Researcher: The target is bacterial filamentous hemagglutinin: MLGANGTKTASKTLWKGKGKERIDVENPNPGQRPGQVHYQDNKNNKYLYDPETKSFPNAPKSVNKMLSDKKFRAAIDKAMTKYLGE

The starting design is a 94-residue minibinder: GLRVRVRAMLTLDRDGRAQAMAQTLAVSGGRRPLRVQANAKLDLARGRVTLTFRLFREDDDDPDNARVVRRTFRATPAELERMERTGLEREVRL

A model of the two together, with the target as the first chain:
Amino acid sequence: MLGANGTKTASKTLWKGKGKERIDVENPNPGQRPGQVHYQDNKNNKYLYDPETKSFPNAPKSVNKMLSDKKFRAAIDKAMTKYLGE
Amino acid sequence: GLRVRVRAMLTLDRDGRAQAMAQTLAVSGGRRPLRVQANAKLDLARGRVTLTFRLFREDDDDPDNARVVRRTFRATPAELERMERTGLEREVRL
């Protein structure tokens, strides 16, 4: 279960883009509820990060292209290591 | 017609209140190649989940070209618990 060995946190924004764009991490009940990392766009669509593929499989290609941005990727890495115990 | 298997999950807003999100698991029965992006919204007071599907042609990420289809269902307490734990899987015809 993702986040079982991580830190309890409600919802925390680790990266902000233009407007409402952001990356949030959440791990509200480690070991009882899966933690997650998601990207939210300007229309409040949320796309789940998949640690196995290291991508957002259900997001537009433009979102996955942002993974080449250093700050965007660093936020995901921080979410995984600091909050989700990975 | 197009068949989409979707997983609905709980997430949190900034105030720690329950929200929903969705993930497309599989698409079948439609014309290839077609990408389906799913989103969900939760109205917890009414127990309603609204799924929004955006249908894109292959290699076309322009949101103005995406067809939008919405489906709403009422979530039972057991279904809300499923959304919290492992996700609630549903097959939806579009």

Where do they meet?

Modeller: The binder's strands lie against target Asn45 to Leu48 and Asn58 to Pro60. A binder loop reaches target Glu26, and a helix reaches target Arg33. All structures here, and all verdicts on binding, are computed rather than measured.

Researcher: Binder Gln37 rests against target Tyr47 and Pro60. What does Gln37Val do?

Modeller: It ranks better and becomes the running best. Valine keeps both contacts, and probably suits a strand facing these largely nonpolar rings.

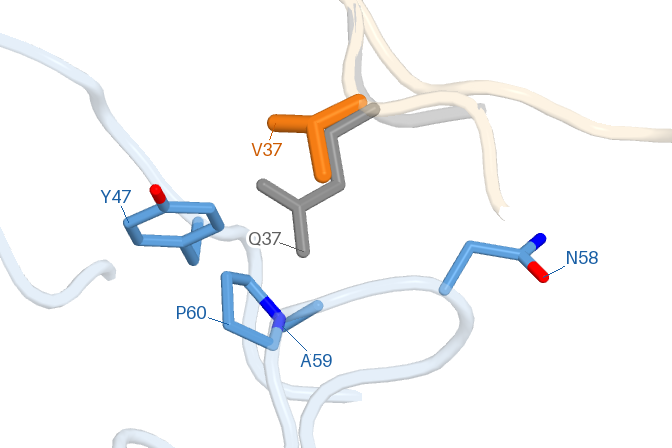
Gln37Val near target Tyr47 and Pro60, with the old side chain gray, the new one orange and target residues blue. In every panel, a dashed line is a polar contact in that particular model; some don't hold up in repeat predictions, and the text doesn't count them.

Researcher: And Glu84Lys? Binder Glu84 forms a salt bridge with target Arg33.

Modeller: Predicted affinity falls sharply, and no reliable bound arrangement emerges. Lysine likely turns attraction to the arginine into repulsion.

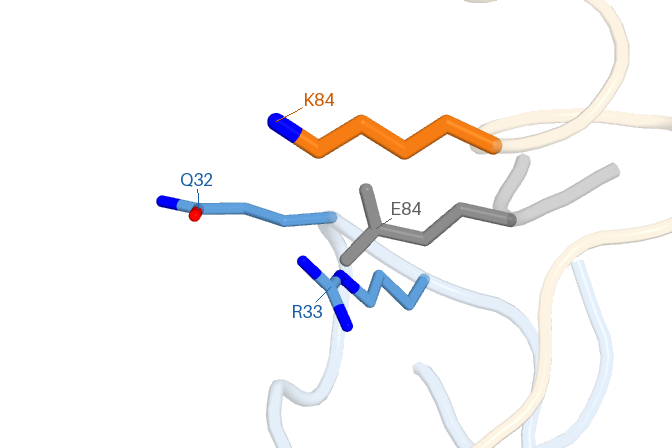
Glu84Lys beside target Gln32 and Arg33.

Researcher: Binder Leu12 nestles against target Ala10, Glu26 and Pro28, its backbone hydrogen-bonding to Glu26. What about Leu12Ala?

Modeller: It ranks far worse, with no dependable placement on the target. Alanine is probably too small to anchor this loop.

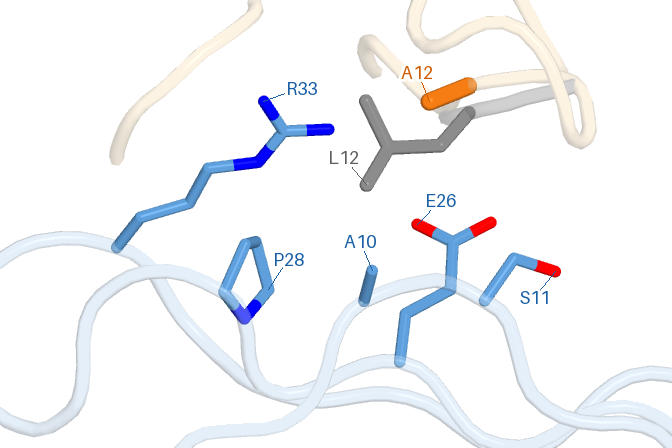
Leu12Ala among target Ala10, Glu26 and Pro28.

Researcher: Take Leu25His + Asp61Gln + Arg85Phe. Binder Leu25 grazes target Asn58, Asp61 contacts target Pro60 through Ser62, and Arg85 hydrogen-bonds to target Gln32's backbone.

Modeller: The variant comes out far behind in the prediction. Its position is uncertain. Lost hydrogen bonds may contribute, but no single mutation can be blamed.

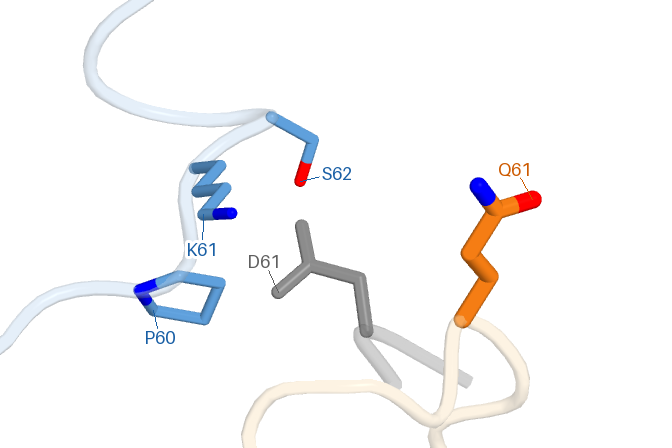
Asp61Gln laid onto the earlier design's pose, near target Pro60, Lys61 and Ser62.

Researcher: Binder Asn39 currently only brushes target Asn44, Asn45 and Lys46. How does Asn39His fare?

Modeller: It underperforms in silico. Histidine lies against target Asn45 and Tyr47, but binder Arg54 loses its hydrogen bond to Asn45, suggesting that the ring disturbs this polar patch.

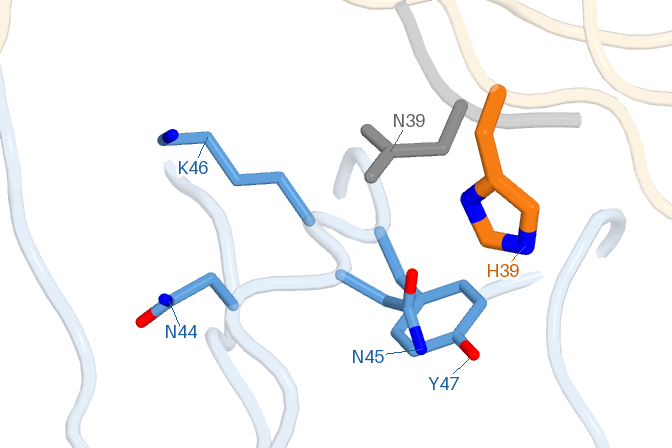
Asn39His alongside target Asn44 through Tyr47.

Researcher: What does Leu12Phe do where the binder's leucine meets target Ala10, Glu26 and Pro28?

Modeller: Predicted affinity is lower. That packing disappears, and phenylalanine makes only a backbone hydrogen bond to target Ser11. Together with alanine, this suggests a spot shaped for leucine.

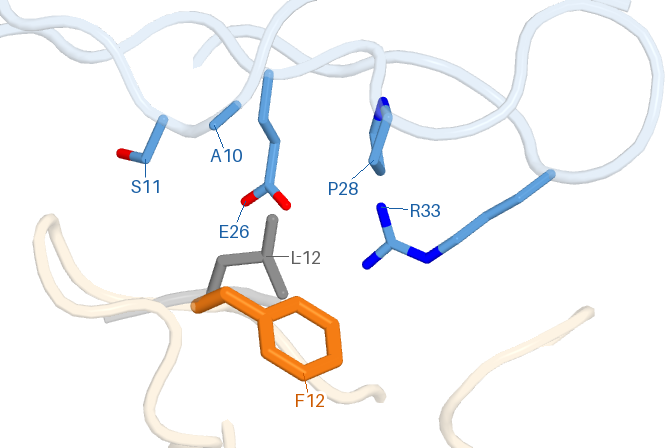
Leu12Phe near target Ala10, Ser11, Glu26 and Pro28.

Researcher: Binder Pro63, in a loop, hardly reaches target Lys43. What happens with Pro63Glu?

Modeller: Predicted affinity rises, and the mutation is kept. Glutamate forms a salt bridge with Lys43, which apparently outweighs the like charge of nearby target Asp41.

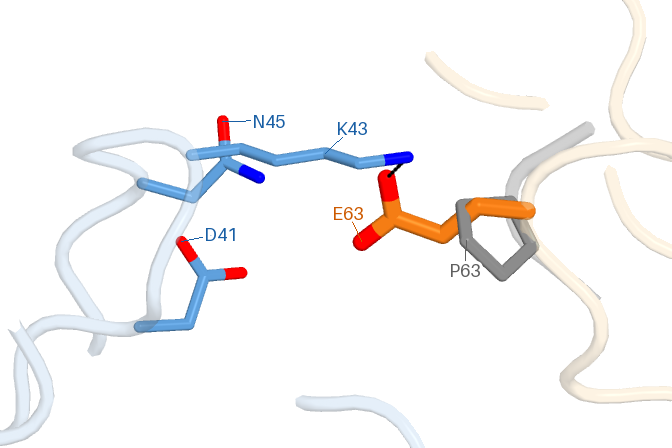
Pro63Glu with target Asp41, Lys43 and Asn45.

Researcher: And Ala22Met, at a binder strand position with no consistent target contact?

Modeller: It ranks far worse. Methionine finds no steady partner either, while binder Gln23 loses its packing against target Asn58, Glu84 its salt bridge to target Arg33, and Arg85 its bond to target Gln32. The added bulk may change how the binder sits.

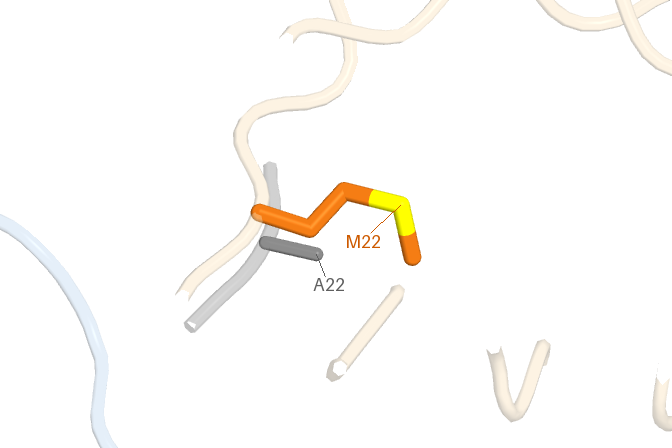
Ala22Met, with no target residue close enough to draw.

Researcher: Consider Asn39Asp + Glu63Asp + Glu84Met. Binder Asn39 now hydrogen-bonds to target Asn45 and the Lys46 backbone, while the glutamates pair with target Lys43 and Arg33, respectively.

Modeller: This variant comes out behind in the prediction. Asp63 keeps its salt bridge, but Asp39 has no stable contact and Met84 merely skims Arg33. Either loss could matter.

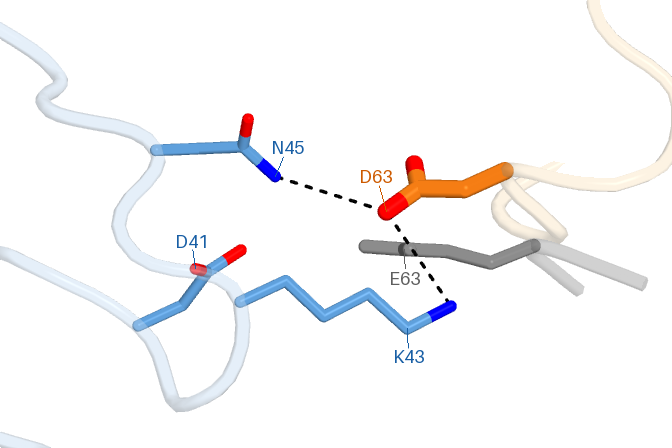
Glu63Asp near target Asp41, Lys43 and Asn45.

Researcher: Binder Thr11 hydrogen-bonds to target Glu26 and Gln36 and leans on Lys46. What about Thr11Tyr?

Modeller: Predicted affinity is much lower. Tyrosine reaches target His38 and bonds to Lys46, but both original hydrogen bonds go, as does binder Leu12's packing against Glu26. The large ring probably displaces the loop.

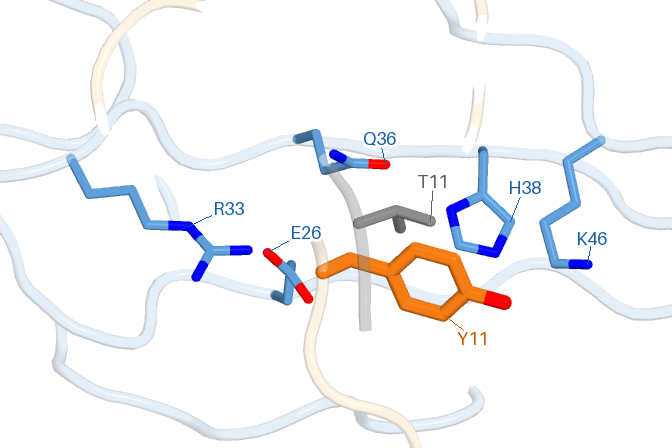
Thr11Tyr among target Glu26, Gln36, His38 and Lys46.

Researcher: How about Asn39Glu, replacing the binder asparagine bonded to target Asn45 and Lys46?

Modeller: It ranks worse. Glutamate makes only glancing contact with Asn45. Given the histidine result too, a small neutral amide seems to fit best.

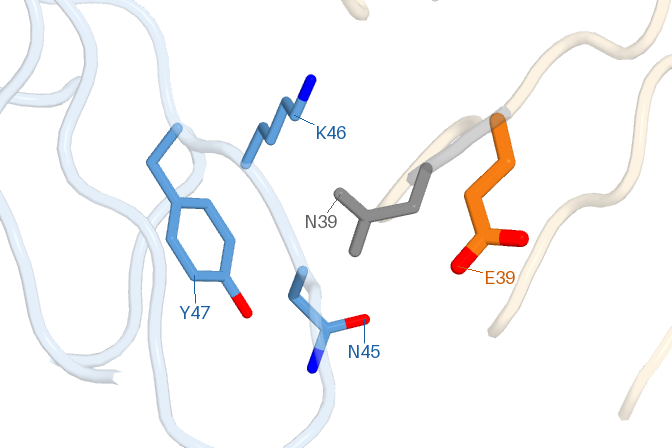
Asn39Glu beside target Asn45, Lys46 and Tyr47.

Researcher: Binder Met21 lies across target Lys46, Tyr47 and Leu48. What does Met21Leu do?

Modeller: It outperforms the running best in silico and replaces it. Leucine retains Lys46 and Leu48, although binder Asp61 loses its hold on target Pro60 through Ser62. The contacts don't explain the gain; perhaps a less flexible hydrophobic side chain costs less to immobilize.

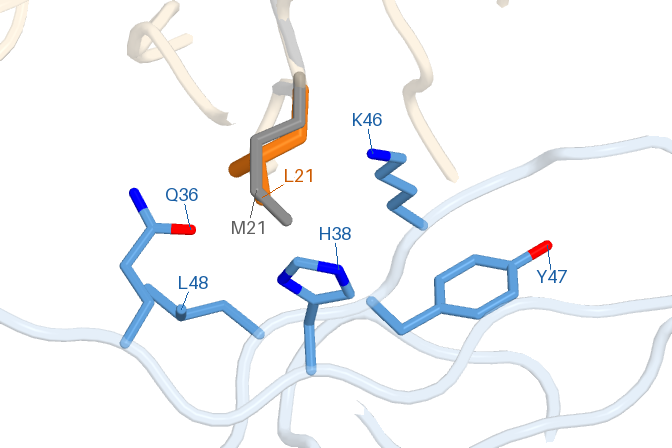
Met21Leu against target Lys46, Tyr47 and Leu48.

Researcher: And Thr11Asp + Asp13Thr + Asn39Tyr? Here binder Thr11 rests on target Lys46, Asp13 grazes target Ser11 and Lys46, and Asn39 sits against target Asn45.

Modeller: The variant badly underperforms in silico, yielding no trustworthy complex. Asp11 might repel target Glu26, but the three effects cannot be separated.

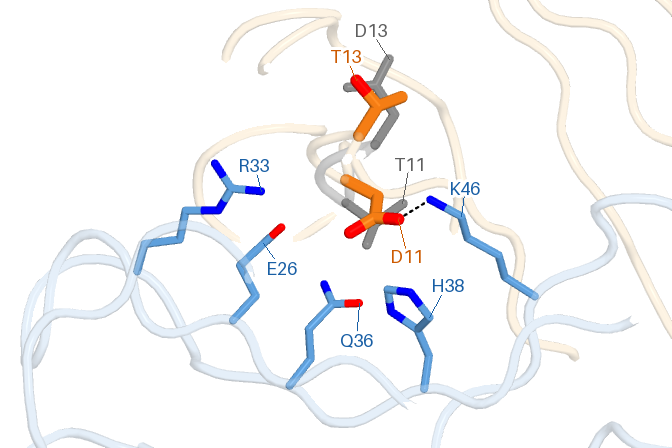
Thr11Asp and Asp13Thr near target Glu26, Gln36 and Lys46.

Researcher: What of Leu2Asp + Gln23Arg + Glu58Asp? Binder Leu2 has no regular partner, Gln23 lies against target Asn58, and Glu58 brushes target Lys61.

Modeller: Predicted affinity is about unchanged, so the running best stays. Neither aspartate holds a contact, and Arg23 only skims target Leu48, Asp50 and Pro57. Binder Thr24 picks up packing against Asn58, possibly compensating.

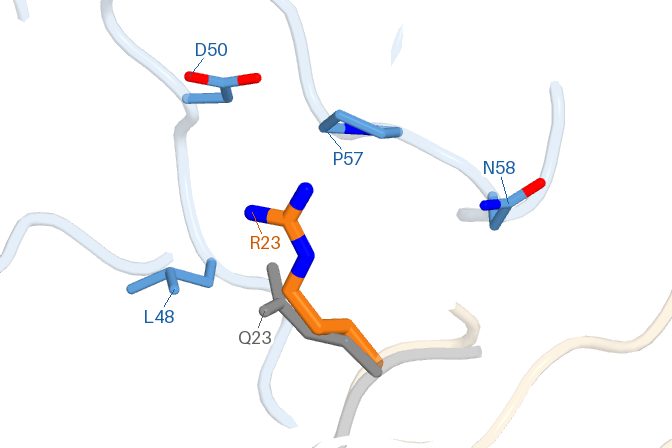
Gln23Arg with target Leu48, Asp50, Pro57 and Asn58.

Researcher: Binder Ala22 still lacks a lasting contact. How does Ala22Met fare with Leu21 beside it?

Modeller: It again comes out far behind in the prediction. Methionine gains no stable contact, and binder Gln23 again loses target Asn58, so the harm looks indirect.

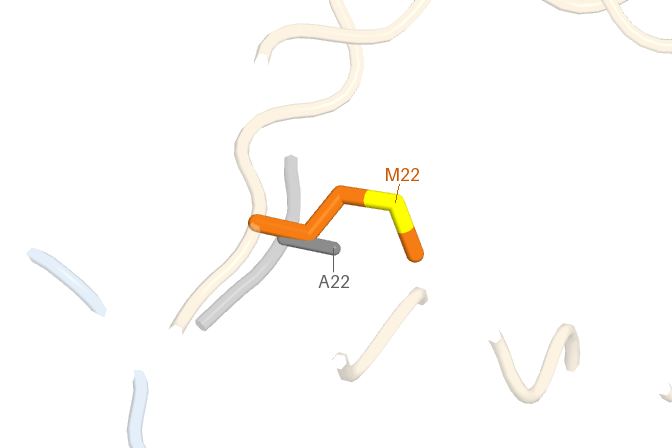
Ala22Met, with no target residue near enough to show.

Researcher: What about Ala8Val + Ala22Met + Thr24Ile? Neither binder alanine steadily engages the target, while Thr24's backbone hydrogen-bonds to target Asn58.

Modeller: Predicted affinity is higher, and all three are kept. Ile24 retains the backbone bond and adds packing against Asn58, which Met22 just brushes; Val8 has no firm target contact. Binder Leu10 and Arg14 gain hydrogen bonds to target Arg33 and Thr13, respectively. Valine and isoleucine favor strands and may help the sheet accommodate methionine, but no mutation earns individual credit.

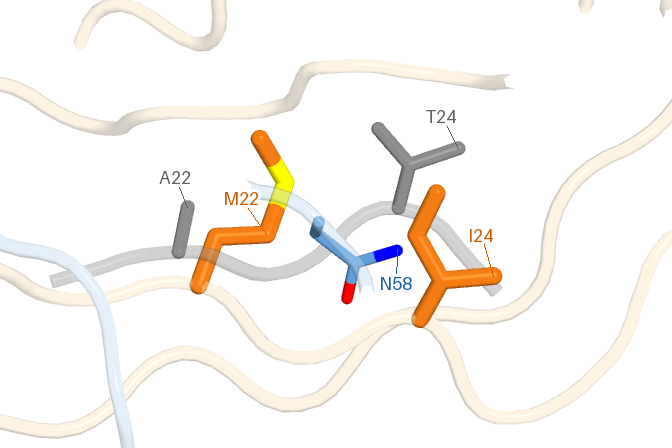
Thr24Ile and Ala22Met near target Asn58.

Researcher: Which design is best overall?

Modeller: The one carrying Ala8Val + Met21Leu + Ala22Met + Thr24Ile + Gln37Val + Pro63Glu, which ranks far better than the start and has a confidently predicted interface: GLRVRVRVMLTLDRDGRAQALMQILAVSGGRRPLRVVANAKLDLARGRVTLTFRLFREDDDDEDNARVVRRTFRATPAELERMERTGLEREVRL

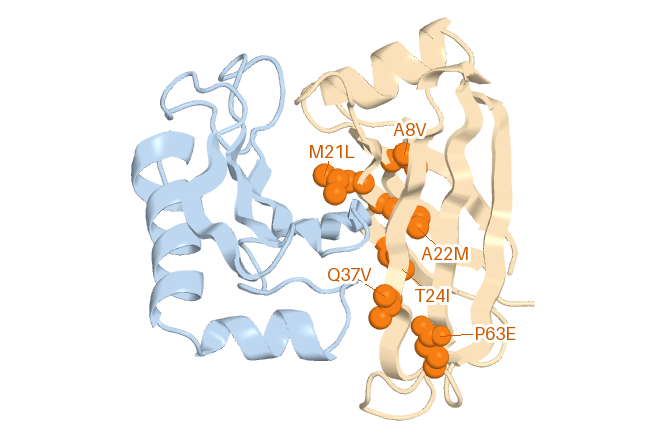
The final complex, with the target pale blue, the binder pale orange and side chains that differ from the start as orange spheres.

Researcher: So what does this target want from a binder?

Modeller: The predictions favor compact hydrophobic side chains on the binder's strands: Leu21 against target Lys46 and Tyr47, Val37 against target Pro60 and, within its combination, Ile24 against target Asn58. Backbone hydrogen bonds from binder positions 10, 12, 24 and 38 support them. In the loop facing target Glu26, they favor leucine at 12 and a small side chain like threonine at 11.

Among polar binder residues, they prefer Asn39 beside target Asn45, an acid at 63 near target Lys43, and Glu84 near target Arg33, although neither salt bridge persists in the final model. They argue against lysine at 84, alanine or phenylalanine at 12, tyrosine at 11, rings or acids at 39, and methionine at 22 without its accompanying strand mutations.